# Mutating a minibinder against a Kiloniella chaperone

A tyrosine sits on a helical face of the target, a ubiquinol-cytochrome C chaperone family protein from Kiloniella, with hydrophobic side chains nearby and charged ones around the rim. A 65-residue minibinder was modelled against this face. All structures and binding changes here were computed from predicted interfaces, not measured.

Target sequence: MFRKLFSRKSDSDAVHDLYVCIITQAREKYFYQELSVPDSLDGRFDMITLHMFLILRRLRAENNITAEFSQKLFDLMFTDMDLSLREMGVGDVGVGKRVKAMVQGFYGRISAYEEALTQQLGTQEVASLETALDRNLYGTVDVEDATLCKMKEYVLKQDLILAQQDISVIMSGTVKFSL

Starting binder: MPLKTILFVMMLAWNNGVPVGPEVLAKLKKMLDDGKYDEFIEELKNYLSEEEVADVAQVLKEETQ

A model of the two together, with the target as the first chain:
């Protein structure tokens, strides 16, 4: 069966491929085994949220050409969340309730991360980012300061690496992260 | 609740910098949950441009038709 998509389906493939890159990176065992991310439904959602934030932030830098792509990527995340909950056996009412909470939680988290990274006028963004991570990723655990610092350094590194990647390559569904 | 509509508002807010904070988003979600679509559109005029509000109104119309 041909799996080659037409141009419109090819664009949909690019959004899907990018989402797969995000999920794959967010699921790296390193974060759970070495950086104390809780290996729970909430911890996995928080890691996807963090990586979605990084990508949406990169895309927004070129918003004049990425706005529709970003919307499709964002919509895909919540379609996937809905589907994943149903596959886990959550009933229709429960799925609706969980997705509503995820939408609110996602927006709160990306707002906090954005504030931490784009704080201007002499503010120490690095310190603000540790606070945002402690609250929004490690909110249910007592994370060691050294581990929190390593997670912060990871996030800052990805933000830098993503800024250097061609937007056209990212919009083709290819992105590179670094551990 | 019209999920596609609220996700569209979130991306507009994200692209505008955060003129819509988490508390405002919760209020907007409740209006949609309660079926108060006219009130929802009127509230959006406080945060979004006329063009953006019209775009949201069109998305809402398509989702609830």
């Amino acid at each position: 069966m041909f799996r080659k998509l037409f141009s419109r389906k090819s664009d949909s493939d690019a959004v899907h491929d990018l989402y797969v890159c995000i999920i794959t990176q967010a699921r790296e065992k390193y974060f759970y085994q070495e950086l104390s991310v809780p290996d729970s439904l909430d911890g996995r959602f928080d890691m996807i949220t963090l990586h979605m934030f990084l990508i949406l932030r990169r895309l927004r830098a070129e918003n004049n050409i990425t706005a529709e792509f970003s919307q499709k990527l964002f919509d895909l995340m919540f379609t996937d969340m809905d589907l994943s909950l149903r596959e886990m056996g959550v009933g229709d009412v429960g799925v609706g309730k969980r997705v509503k909470a995820m939408v609110q939680g996602f927006y709160g988290r990306i707002s906090a991360y954005e504030e931490a990274l784009t704080q201007q006028l002499g503010t120490q963004e690095v310190a603000s980012l540790e606070t945002a991570l402690d609250r929004n990723l490690y909110g249910t655990v007592d994370v060691e300061d050294a581990t929190l610092c390593k997670m912060k350094e990871y996030v800052l590194k990805q933000d830098l690496i993503l800024a250097q990647q061609d937007i056209s390559v990212i919009m083709s569904g290819t992105v590179k992260f670094s551990l | 609740m019209p999920l596609k509509t609220i996700l569209f508002v979130m991306m507009l807010a994200w692209n505008n910098g955060v003129p819509v904070g988490p508390e405002v988003l919760a209020k907007l979600k409740k209006m949609l949950d309660d079926g108060k679509y006219d009130e929802f559109i009127e509230e959006l005029k406080n945060y979004l441009s006329e063009e953006e509000v019209a775009d949201v109104a069109q998305v809402l119309k398509e989702e609830t038709q």

That tyrosine, the target's Tyr107, met both the binder's first helix and its second. Each mutant was made from, and compared with, the best design so far, called the incumbent. Mutations always refer to the binder.

## M11F+A13R+D33F

Met11 lay against the target's Leu56, Ser70, Gln71 and Phe74, Ala13 grazed its Tyr107, and Asp33 formed a salt bridge with its Lys100. The mutant was expected to be a far weaker binder. It could not be placed reliably on the target. A rigid ring may not fit where methionine did, but the lost salt bridge or the new arginine could also be responsible.

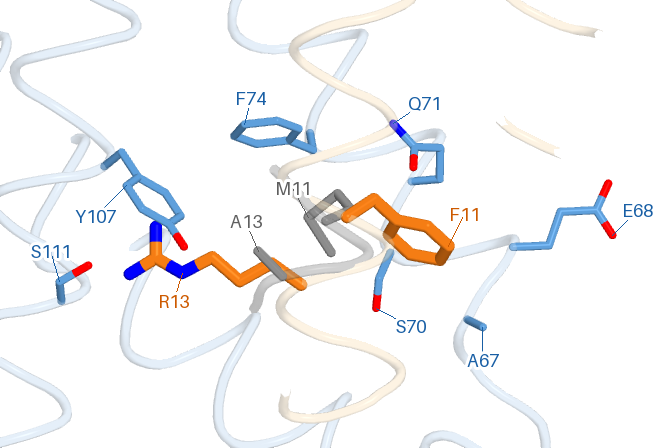
M11F and A13R overlaid on the incumbent's pose near target Gln71, Phe74 and Tyr107, with old side chains gray, new ones orange and target residues blue. In every panel, a dashed line is a polar contact in that particular model; the text counts only contacts that most of the models share.

## L7D+N15I+K29I

Leu7 touched the target's Phe74, Phe78 and Val103, while Asn15 hydrogen-bonded to target Asn63 and Lys29 to the backbone of target Lys100. A much weaker binder was predicted, with no trustworthy pose. Burying a carboxylate among hydrophobic groups is costly, which makes Asp7 the likeliest culprit.

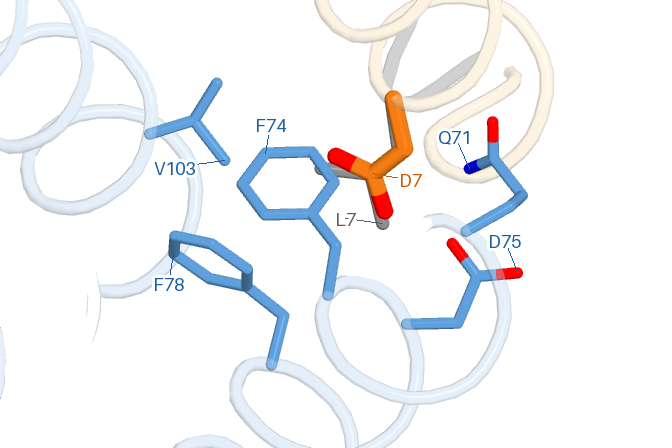
L7D overlaid on the incumbent's pose beside target Phe74, Phe78 and Val103.

## L7F+K29D

Here Leu7 left its hydrophobic patch to an aromatic ring, and Lys29, the partner of the target's Lys100 backbone, reversed its charge. This pair was expected to give a weaker binder. Asp29 made a salt bridge with target Lys100 and a hydrogen bond to Gln104, but Phe7 missed Phe78, and the binder's Pro22 lost its backbone bond to Gln104. Leucine's shape may suit the patch better.

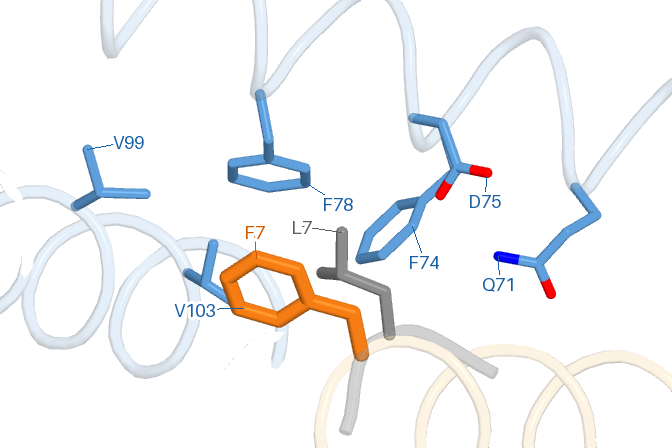
L7F near target Phe74, Phe78 and Val103.

## L7A+A26G

Both mutations trimmed side chains: Leu7 on the target's hydrophobic patch, and Ala26, which only brushed its Gln104. The expected result was a far weaker binder. Ala7 reached only target Phe74, and Pro22 again lost its bond. Alanine probably left a cavity, while glycine may have loosened the second helix.

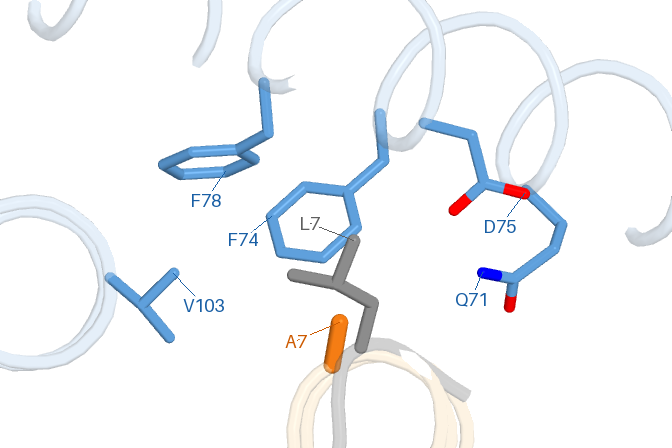
L7A beside target Phe74, Phe78 and Val103.

## W14Y+P22M

Trp14 filled a pocket of target Phe53, Leu56, Arg57, Arg60, Ile110 and Glu114, and Pro22 bonded through its backbone to Gln104. The mutant was expected to bind more weakly. Tyr14 hydrogen-bonded to Glu114 but lost Arg57, and Met22 traded the backbone bond for packing on Gln104, Tyr107 and Gly108. The smaller ring may have underfilled the pocket.

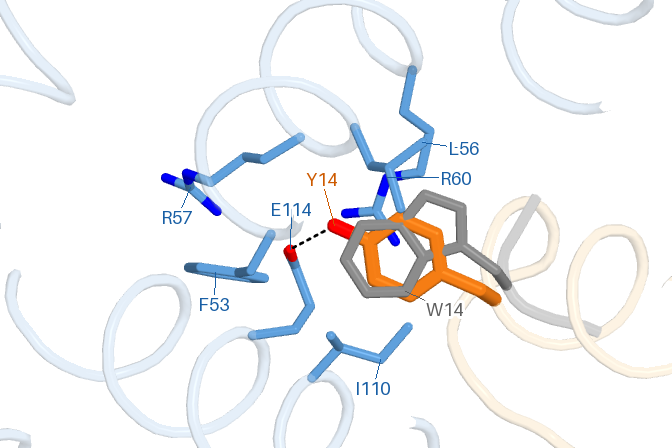
W14Y among target Phe53, Leu56, Arg57, Arg60, Ile110 and Glu114.

## L3K+P22L+L25I

Leu3 rested on the target's Val99, Pro22 bonded to its Gln104, and Leu25 leaned on its Tyr107. Together these mutations made for a much weaker predicted binder. Lys3 left Val99 for a salt bridge with target Asp82, Leu22 touched Gln104 and Gly108 without the bond, and Ile25 stayed on Tyr107. The new charge pair apparently could not offset what was lost.

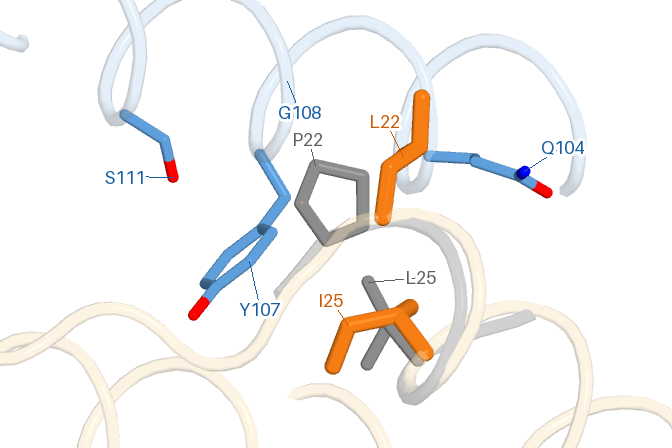
P22L and L25I near target Gln104, Tyr107 and Gly108.

## A13N+E23K

Ala13 hardly reached the target's Tyr107, and Glu23 had no lasting contact. A weaker binder was expected. Asn13 gained a hydrogen bond to Tyr107, and Lys23 found no steady partner. The contacts did not explain the decline, although asparagine is a poorer helix former than alanine.

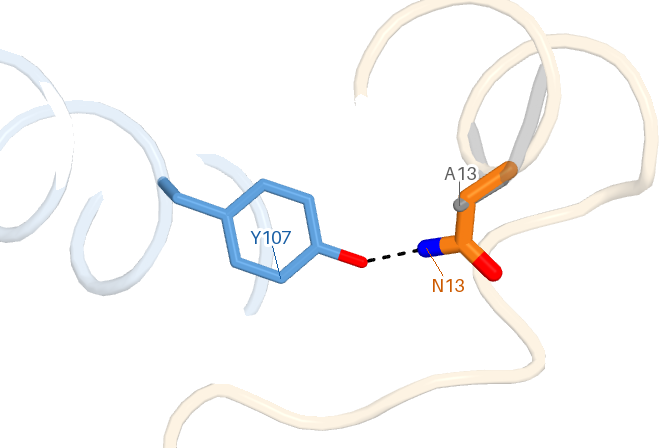
A13N beside target Tyr107.

## M1V+W14F

Met1 lay on the target's Lys100, and Trp14 occupied the pocket between its Phe53 and Glu114. This mutant was expected to be a weaker binder. Val1 kept its contact, but Phe14 fell short of Glu114, and the binder's Lys29 lost its backbone hydrogen bond. As with tyrosine, a single ring seemed to cover less of the pocket.

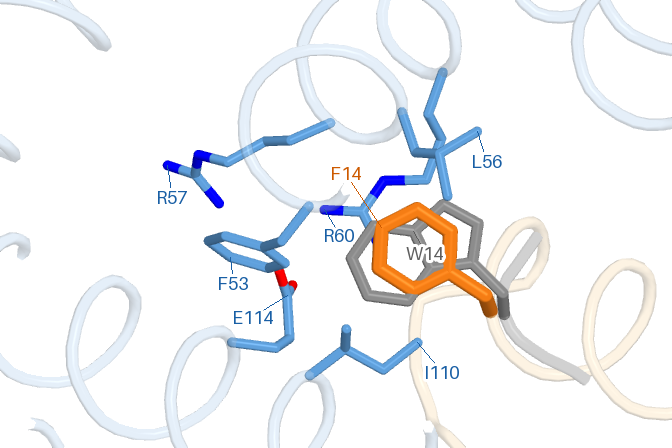
W14F among target Phe53, Leu56, Arg57, Arg60, Ile110 and Glu114.

## F8R+A13L

Phe8 sat against the target's Gln71, with Ala13 at the edge of its Tyr107. The pair was expected to make a stronger binder and became the incumbent. Arg8 hydrogen-bonded to Gln71, Leu13 still only grazed Tyr107, and the binder's Asp33 added packing on Lys100. A polar partner plausibly suits glutamine better than a phenyl ring does, though neither mutation was tried alone.

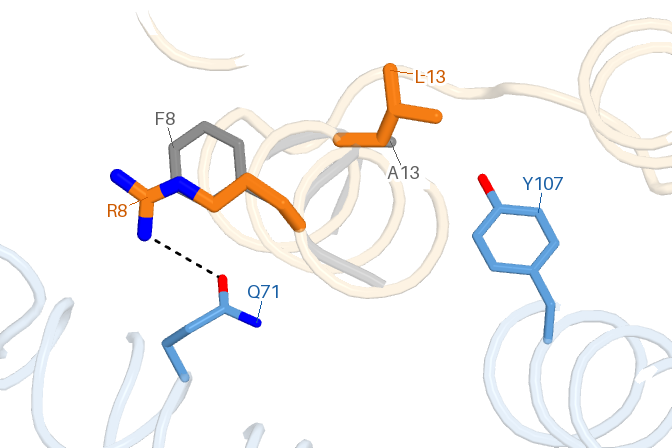
F8R and A13L near target Gln71 and Tyr107.

## L3Y+L7A+P22V

Leu3 touched target Val99, Leu7 covered the hydrophobic patch, and Pro22 met Gln104 and Gly108. The prediction was for a far weaker binder. Tyr3 kept Val99 and hydrogen-bonded to Asp82, but Ala7 again held only Phe74, and Val22 made no stable contact. An added polar bond seemingly could not repay the lost packing.

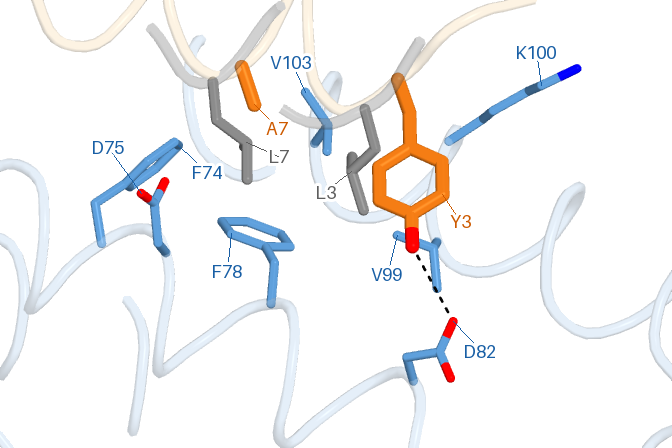
L7A and L3Y near target Phe74, Phe78, Asp82, Val99 and Val103.

## G17E+L25F

Gly17, in a loop, skimmed the target's Arg60, and Leu25 lay against its Gln104 and Tyr107. Expected to be a stronger binder, this mutant took over as incumbent. Glu17 packed on Arg60, despite the like charge of target Glu114 nearby. Phe25 spanned Val103 and Tyr107, and the binder's Met10 reached Phe106, though Leu7 and Lys29 shed some contacts. The larger ring may have filled this hydrophobic surface better.

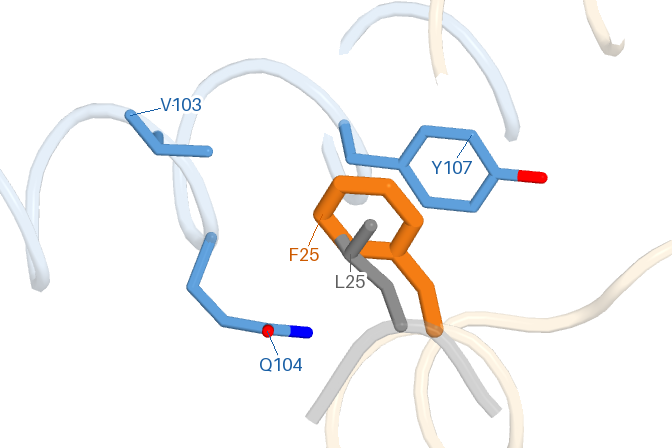
L25F beside target Val103, Gln104 and Tyr107.

## L13A+N15L+V20I

Leu13 brushed the target's Tyr107, Asn15 touched its Asn63, and the backbone of Val20 bonded to Tyr107. These changes were expected to yield a much weaker binder. Yet Ala13 still grazed Tyr107, Ile20 kept the bond, and Leu15 gained a backbone bond to Asn63 and packing on Ala67. The contacts offered no clear explanation.

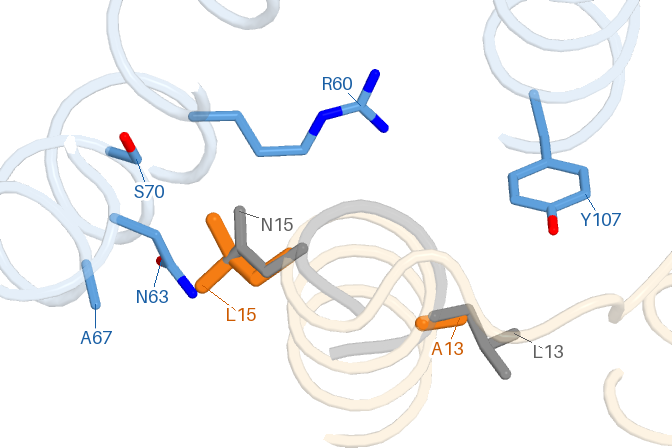
N15L and L13A near target Asn63, Ala67 and Tyr107.

## M10R+F25I

Met10 nestled among the target's Phe74, Val103, Phe106 and Tyr107, and Phe25 shared Val103 and Tyr107. A far weaker binder was expected, and no dependable pose emerged. Arginine probably brought charge into the hydrophobic center just as isoleucine withdrew bulk.

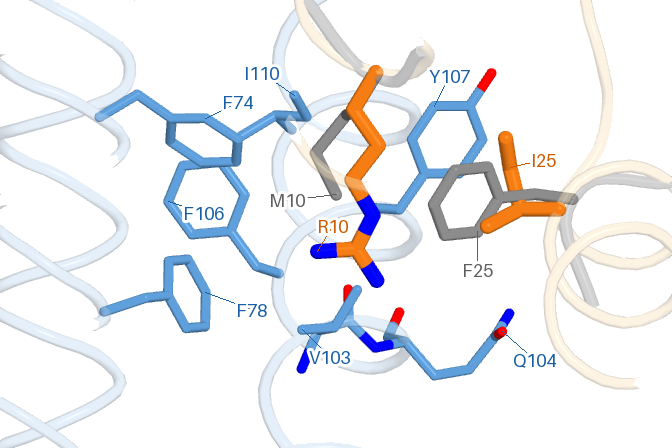
M10R and F25I overlaid on the incumbent's pose near target Phe74, Val103, Phe106 and Tyr107.

## V20D+A26S+K29I

Val20 bonded through its backbone to target Tyr107, Ala26 skirted Gln104, and Lys29 lay on Val103 and Gln104. The mutant was expected to be a stronger binder, making it the incumbent. Asp20 had no steady contact and Pro22 lost its bond to Gln104, but Ser26 supplied one. Ile29 and the binder's Ile6 packed on Lys100, while Leu7 gained Gln71 and Asp75. Isoleucine may suit the hydrocarbon stem of that lysine, and its success in this combination cautions against blaming it for L7D+N15I+K29I.

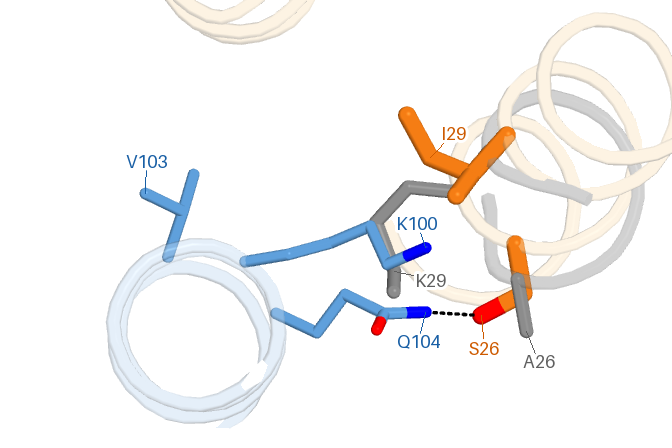
K29I and A26S near target Lys100, Val103 and Gln104.

## L13Q+F25L

Leu13 by now packed on the target's Tyr107, and Phe25 touched its Val103, Gln104 and Tyr107. This pair was expected to be a far weaker binder and had no reliable pose. Both mutations probably reduced the hydrophobic cover around the tyrosine.

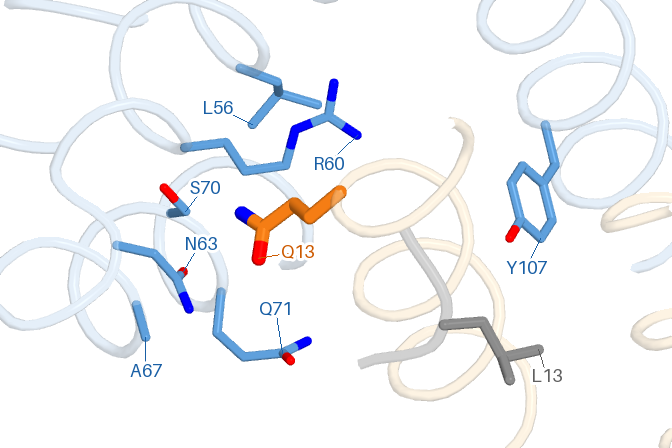
L13Q overlaid on the incumbent's pose near target Arg60, Asn63 and Tyr107.

## The resulting design and its site

The best design carried F8R+A13L+G17E+V20D+L25F+A26S+K29I. It had a confidently modelled interface and was expected to be a far stronger binder than the start.

Final binder: MPLKTILRVMMLLWNNEVPDGPEVFSKLIKMLDDGKYDEFIEELKNYLSEEEVADVAQVLKEETQ

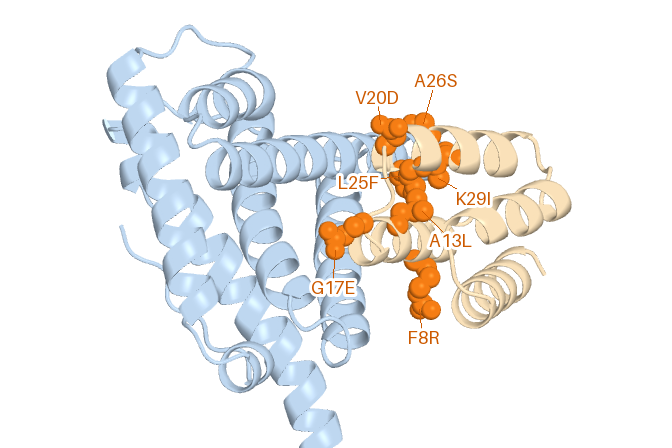
The final complex, with the target pale blue, the binder pale orange and the mutated side chains as orange spheres.

Mutations always came in groups, so preferences at single positions are inferences. The predictions favored a hydrophobic core on the binder: leucine at 7 against target Phe74, Phe78 and Val103, methionines at 10 and 11 around Phe74, and tryptophan at 14 in the pocket by Phe53 and Ile110. Around target Tyr107, they favored leucine at 13, proline at 22 and phenylalanine at 25.

At the rim, the favored binder residues were arginine at 8 by target Gln71, glutamate at 17 by Arg60, serine at 26 by Gln104, and isoleucine at 29 with aspartate at 33 by Lys100. The predictions argued against charge at binder positions 7 and 10, smaller side chains at 7, 14 and 25, and giving up close packing for an extra hydrogen bond or salt bridge.